The target is a methylated-DNA--[protein]-cysteine S-methyltransferase from Porphyromonas, or possibly one domain of it. Enzymes of this family repair DNA by moving an alkyl group from a damaged base onto one of their own cysteines.

The target's sequence is: MNQKRHRQEIWKTSFGYMIPTFDGDTIISLSVSEYVTIWIRERIIPKSDSFILSLIHESPIPKTANLPGTPFMHKVWSALLEIPLGETRSYSDIAERAGHPKAVRATGTAIGRNPIAFLIPCHRVLAKDGSIGGFAWGVRIKRKILKWEKEMSKQTEK

The site spans several strands, the loops around them and helices bearing arginines. A 94-residue minibinder faces it with its first and third helices.

The binder starts as: SEEEALERVSQIAYFLTIRLIERFPIYGDVSEEQSRRMRAAIRVLRFLIRRYERLIDESGDDPDHVDELSSHRRNLENLEYYLREAERRRRERQ

Here is the predicted structure of the unmutated complex.
């Protein structure tokens, strides 16, 4: 009958666009994009690097157990959250950390079903040989985020 | 160029997928209109997958092309999963 309409914003960042969906102050969904087009009618709000770094620290998202998904997906997303800013892991590292070291393909699928890009850092997972791997929002934006995080980690290590 | 055109269609497909996911409430039901849009996105993804497969076959294993193909394949699998889940939930309410 009355569908609850969650607030959505479009943020312009130094690496691209972020499109969070809020329930109150909690981000319940987040997408990233290299582009927005004339089809976007929402106001684009610029966000500084310092704002985005604060967002990563606060991480205002539901507990992974409360996100839609299987118990296995929740374990994978919890493992992703352990990867520090500026670091990366392999798909097999995440499978092992999620408690299912032989389930590397299924881990990749779970990573791709992450509802909250960036804050649940699926972009921090690379192929074992160091190649970028796939990304649900495109390889180019994944590469831009990783470059941005490497730059930010140098600034925050002091 | 043909590669530039394919890359542009890929970016449009990523954007359409974003708009579809944001309008498909992960926490709620999928309307008939949303289902139609999901099926249209699936068709676009299948088109992109075929074009990237051909590009790789004809021009070799450029890592960026291989990774884009992997992304589109995973997105297709996910949209098909979400569509099946939406149909399952609809049946359980009847």
């Amino acid at each position: 009958m009355n569908q609850k309409r969650h607030r959505q914003e479009i943020w312009k960042t130094s690496f691209g666009y972020m499109i969070p969906t809020f329930d109150g102050d909690t981000i319940i969904s987040l997408s990233v994009s290299e582009y927005v087009t004339i089809w976007i009618r929402e106001r684009i709000i610029p966000k500084s690097d310092s704002f985005i770094l604060s967002l990563i620290h606060e991480s205002p998202i539901p507990k992974t157990a409360n996100l839609p998904g299987t118990p296995f997906m929740h374990k994978v997303w919890s493992a992703l959250l352990e990867i520090p800013l500026g670091e990366t892991r392999s798909y097999s590292d995440i499978a092992e950390r999620a408690g299912h070291p032989k389930a590397v393909r299924a881990t990749g699928t779970a990573i791709g079903r992450n509802p909250i890009a960036f804050l649940i850092p699926c972009h921090r997972v690379l192929a074992k040989d160091g190649s970028i791997g796939g990304f649900a929002w495109g390889v180019r934006i994944k590469r831009k985020i990783l470059k941005w995080e490497k730059e930010m980690s140098k600034q925050t290590e002091k | 160029s043909e590669e530039e055109a394919l890359e542009r269609v890929s970016q449009i497909a990523y954007f359409l997928t974003i708009r579809l996911i944001e309008r498909f409430p992960i926490y709620g039901d999928v309307s008939e209109e949303q289902s139609r849009r999901m099926r249209a996105a699936i068709r676009v993804l299948r088109f992109l997958i075929r074009r990237y497969e051909r590009l790789i076959d004809e021009s070799g294993d450029d890592p960026d092309h291989v990774d884009e193909l992997s992304s589109h394949r995973r997105n297709l699998e996910n949209l098909e999963y979400y569509l099946r889940e939406a149909e399952r939930r609809r049946r359980e309410r009847q």

At the center of the site is a glycine-rich target loop, Ile132 to Gly138, with Arg113, Arg140 and Arg143 on nearby helices. Elsewhere the target offers polar strand residues such as Ser29 and Ser31, and loop residues including Tyr35, Trp39 and Pro68.

Nothing here was tested at the bench: the structures and all changes in binding come from a model. Each trial edits the running best, initially the starting design, and is compared with it.

Trial 1. What happens when N75R puts a long, positive side chain on the binder's third helix?

Prediction: Binding is essentially unchanged, and the edit is not kept. Binder Asn75 rests against target Ala136 and hydrogen-bonds to its backbone. Arginine keeps that bond but gives up the close fit, while binder Glu22 loses its hydrogen bond to target Thr21. The backbone bond may be what matters at position 75, since either side chain can supply it.

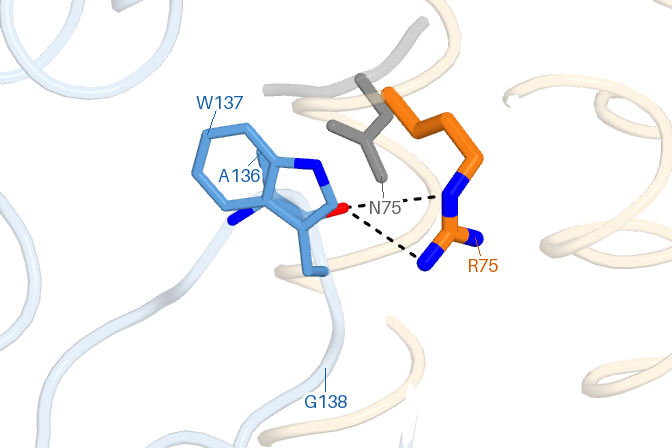
N75R beside target Ala136, Trp137 and Gly138, with the old side chain in gray, the new one in orange and the target's residues in blue. Dashes in these pictures mark polar contacts in a single prediction; the discussion ignores those that don't recur across predictions.

Trial 2. How does the binder respond to N78D, an acid in place of an amide on the same helix?

Prediction: This edit is expected to reduce affinity sharply, so it is dropped. Binder Asn78 hydrogen-bonds to target Arg113 and to the backbone of target Gly112. With aspartate, the model finds no reliable placement for the binder, leaving no new contacts to inspect. An acid might seem a natural partner for arginine, but it lacks the amide NH2 that probably donates the bond to the glycine's carbonyl.

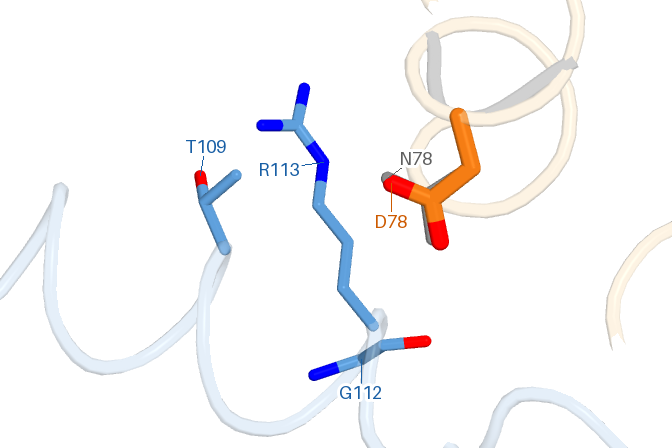
N78D overlaid on the running best's pose, near target Thr109, Gly112 and Arg113.

Trial 3. What about going from acid to amide with D67Q, earlier in the third helix?

Prediction: Predicted binding is greatly reduced, and Asp67 stays. This binder aspartate nestles against target Ile132, Gly133 and Val139, whereas the glutamine variant has no dependable pose. The extra length may not fit so close to the loop, or the negative charge may be needed near the target's arginines. The edit changes both, so we cannot tell which.

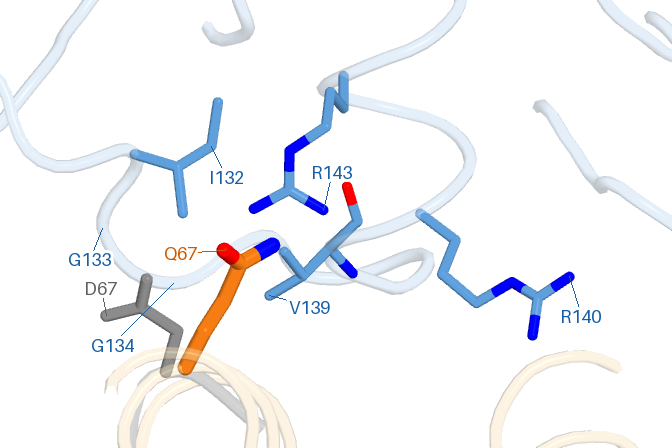
D67Q overlaid on the running best's pose, with target Ile132, Gly133, Val139, Arg140 and Arg143.

Trial 4. One helical turn along, what does S71E do?

Prediction: A large loss of affinity is expected, and the running best stands. The hydroxyl of binder Ser71 hydrogen-bonds to the backbone of target Phe135. How the glutamate variant would sit is uncertain. Glutamate is larger and normally cannot donate a hydrogen bond, so it plausibly crowds the loop and brings a charge up against backbone oxygens.

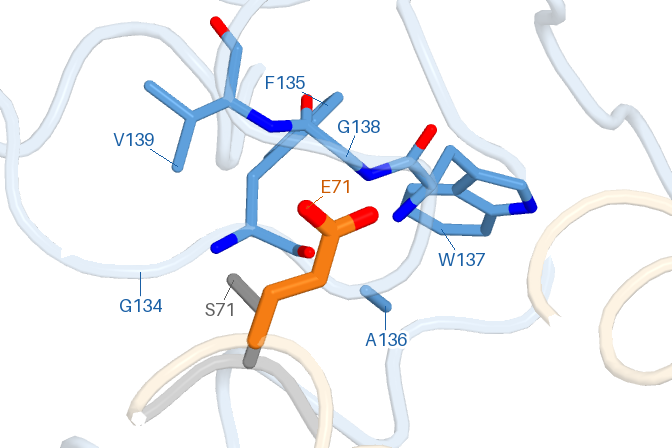
S71E overlaid on the running best's pose, beside the target stretch from Gly134 to Val139.

Trial 5. Now to the first helix: what comes of the bulky aromatic in I26W?

Prediction: The computed affinity hardly moves, so Ile26 is retained. That binder residue lies against target Pro68 and Pro115. Tryptophan instead touches target Ile28, Leu67 and Pro68, hydrogen-bonds to the Ile28 backbone, and is joined at Pro68 by binder Pro25. However, binder Tyr27 loses touch with Pro68, and binder Glu22 loses its bond to target Ser31. The gains and losses appear to cancel.

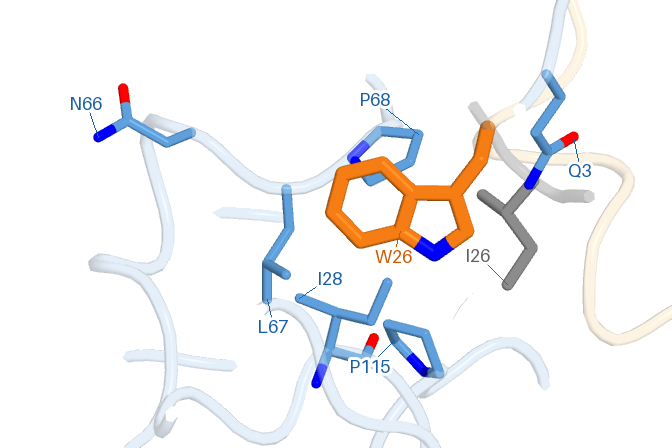
I26W among target Ile28, Leu67, Pro68 and Pro115.

Trial 6. Back on the third helix, how does the longer acid of N78E fare?

Prediction: Predicted binding is again heavily reduced, and the edit is discarded. The model cannot place this variant with any assurance, so nothing visibly replaces the bonds from binder Asn78 to target Gly112 and Arg113. Acids of both lengths now give the same result, which suggests that the trouble is the negative charge or the missing donor, rather than reach.

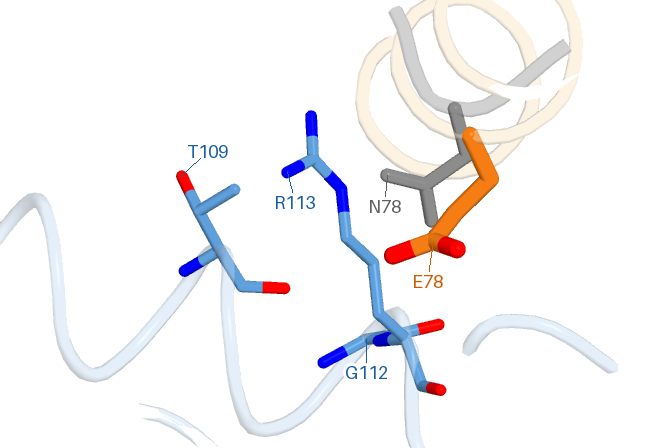
N78E overlaid on the running best's pose, near target Thr109, Gly112 and Arg113.

Trial 7. What follows when D64Y trades an acid for an aromatic ring on the third helix?

Prediction: Affinity is expected to fall steeply, and the edit is not carried forward. Binder Asp64 forms a salt bridge with target Arg143, while the tyrosine variant yields no trustworthy arrangement. A neutral ring cannot make that charge pair, and its bulk may add to the cost.

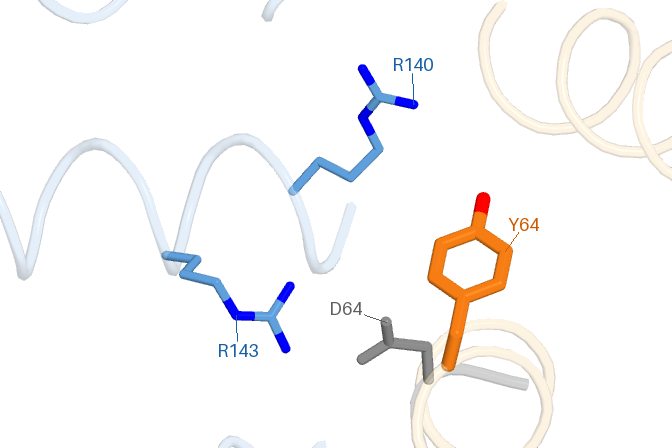
D64Y overlaid on the running best's pose, with target Arg140 and Arg143.

Trial 8. What is the effect of E77D, which shortens an acid on the third helix by one carbon?

Prediction: The edit is expected to enhance affinity, and this design becomes the running best. Binder Glu77 only grazes target Arg113, but aspartate forms a salt bridge with it. The shorter, less flexible side chain may hold its charge in a better place. The gain comes even though binder Ile12 loses contact with target Trp39, and binder Phe15 with target Val36.

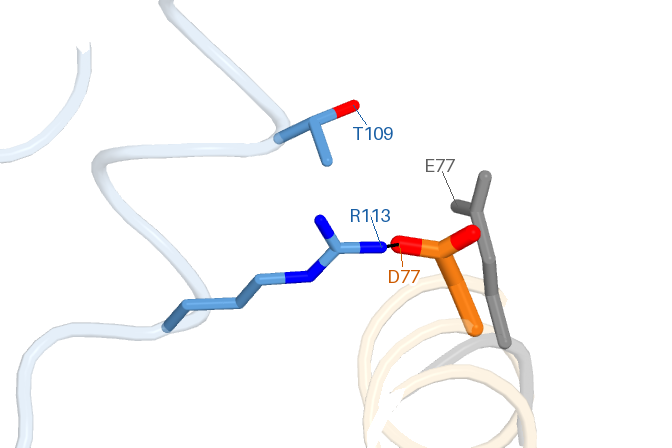
E77D next to target Thr109 and Arg113.

Trial 9. And if D77N keeps that shape but removes the charge?

Prediction: Predicted binding is reduced, so the binder keeps Asp77. Its salt bridge to target Arg113 disappears, and asparagine makes no lasting contact with the target. Taken with the glutamate result, this suggests that position 77 benefits from negative charge and short reach together.

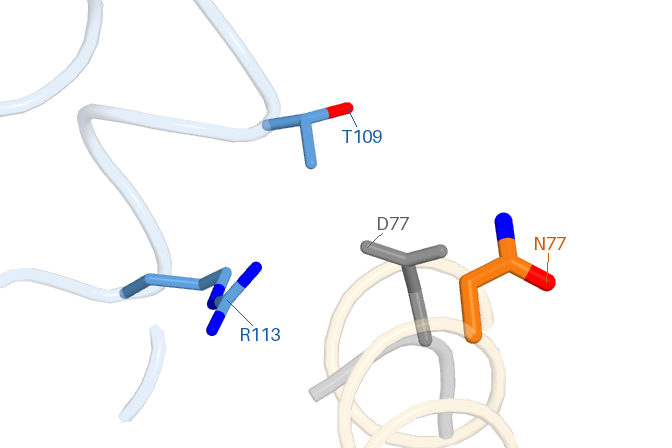
D77N next to target Thr109 and Arg113.

Trial 10. What does P25L do in the binder's first helix?

Prediction: Predicted binding is greatly improved, and the edit joins E77D in the running best. Binder Pro25 has no steady partner on the target, whereas leucine settles against target Pro68. Binder Ile26 leaves Pro68 and gains target Ser29, and binder Ile18 loses contact with target Ser31. Leucine probably suits the nonpolar proline ring, and removing the binder's own proline may also relax its helix.

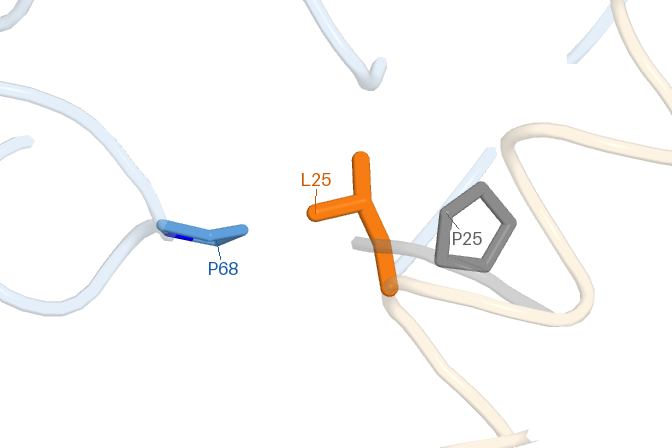
P25L alongside target Pro68.

Trial 11. What if I18A cuts a branched side chain on that helix down to a methyl group?

Prediction: Affinity is expected to rise, and the running best now carries I18A/P25L/E77D. Binder Ile18 presses against target Trp137, while alanine merely brushes Trp137 and Ser31. A turn away, binder Glu22 gains close contact with target Ser29. The contacts do not fully explain the gain, although a smaller residue may let the helix seat more comfortably, and alanine favors helical structure.

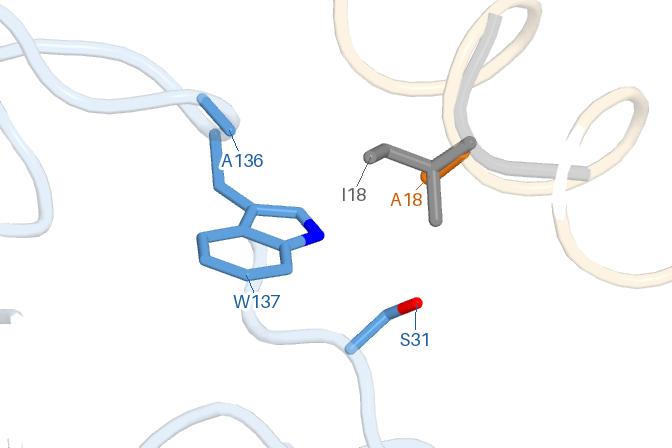
I18A with target Ser31, Ala136 and Trp137.

Trial 12. How does an added negative charge, Q11D, play out earlier in the first helix?

Prediction: No clear change in affinity is expected, and Gln11 remains. Like that glutamine, the binder's new aspartate leans on target Tyr35. It also forms a salt bridge with target Arg140, as does binder Glu68, but binder Glu7 loses its own bridge to that arginine. The aspartate also sits near the negative charge of target Glu34, so repulsion and swapped partners may offset any benefit.

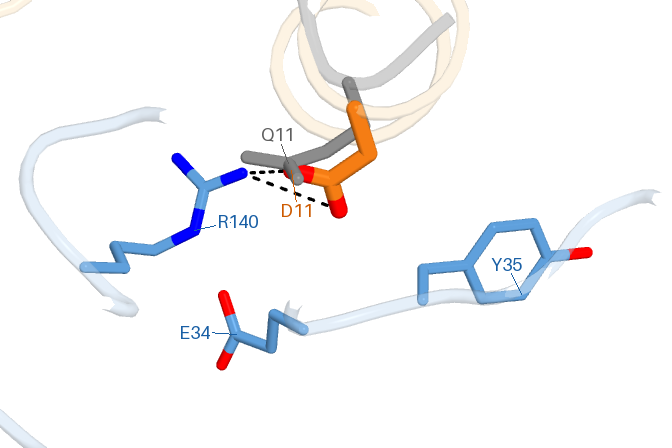
Q11D among target Glu34, Tyr35 and Arg140.

Trial 13. What about Q11N, the neutral side chain of the same size as aspartate?

Prediction: Predicted binding is about level with the running best, which stays as it is. Asparagine preserves the contact that binder Gln11 makes with target Tyr35, and binder Tyr14 picks up target Ala136. All the residues tried at position 11 reach Tyr35, which may be why the choice matters so little.

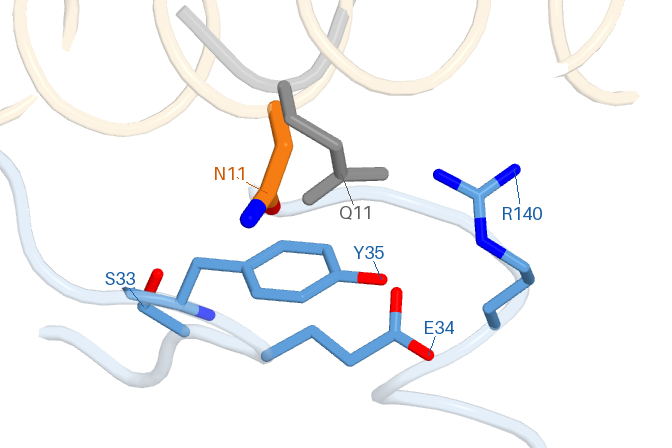
Q11N with target Ser33, Glu34, Tyr35 and Arg140.

Trial 14. What happens when E7D shortens an acid near the start of the first helix?

Prediction: The edit leaves the modelled affinity much the same and is not adopted. Binder Glu7 lies along target Arg140 and forms a salt bridge with it, but is also near target Glu34, another acid. Aspartate keeps the bridge while shedding both the snug contact and the unfavorable neighbor, apparently an even trade.

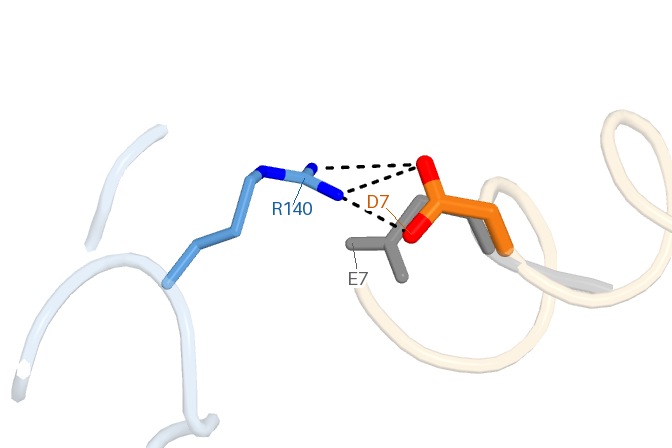
E7D beside target Arg140.

Trial 15. And what of lengthening an acid on the third helix with D64E?

Prediction: Binding is effectively unchanged, so Asp64 is kept. The binder's salt bridge moves from target Arg143 to target Arg140, and binder Phe15 loses contact with target Ile40. Since either acid serves and tyrosine does not, position 64 seems to need a negative charge that can reach one of these arginines.

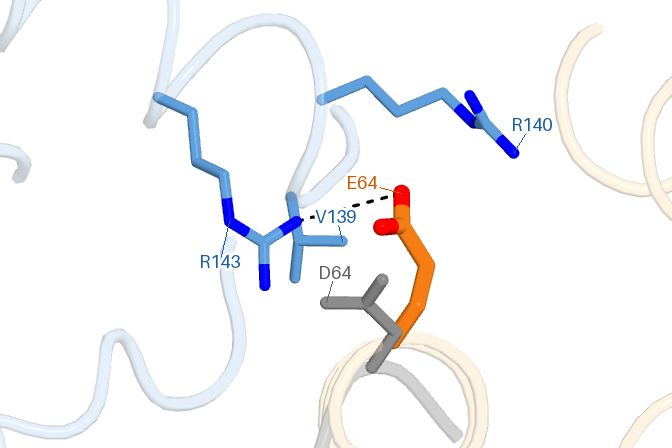
D64E with target Val139, Arg140 and Arg143.

The best design overall is the one from trial 11, carrying I18A/P25L/E77D. Its predicted binding is greatly improved over the start, and the model is confident of its interface.

Its sequence is: SEEEALERVSQIAYFLTARLIERFLIYGDVSEEQSRRMRAAIRVLRFLIRRYERLIDESGDDPDHVDELSSHRRNLDNLEYYLREAERRRRERQ

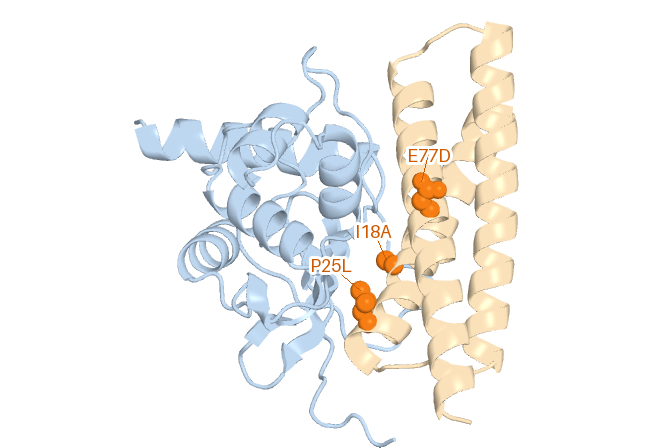
The whole final complex, with the target in pale blue, the binder in pale orange and the side chains that differ from the start as orange spheres.

What, then, does this target want from a binder? On the third helix, the predictions favor compact polar residues that meet the target's backbone: Asp67 at target Gly133, Ser71 at Phe135 and Asn78 at Gly112. Binder position 75 bonds to the backbone of target Ala136 with either asparagine or arginine. Acids of either length suit binder positions 7 and 64, facing target Arg140 and Arg143. Aspartate is preferred at binder position 77, near target Arg113, although its salt bridge is not a steady feature of the final model.

On the first helix, the predictions favor leucine at position 25 against target Pro68 and a small alanine at position 18 near target Trp137. Binder positions 11 and 26 tolerate the substitutions tried. Binder Tyr14, Phe15, Glu22, Tyr81 and Tyr82 also contribute contacts, but were never varied.

The predictions argue against an acid at binder position 78, glutamate at 71, glutamine at 67, tyrosine at 64 and asparagine at 77. Even beside the target's arginines, they favor negative charge only where it appears to leave the close fit and the hydrogen bonds to the target's backbone intact.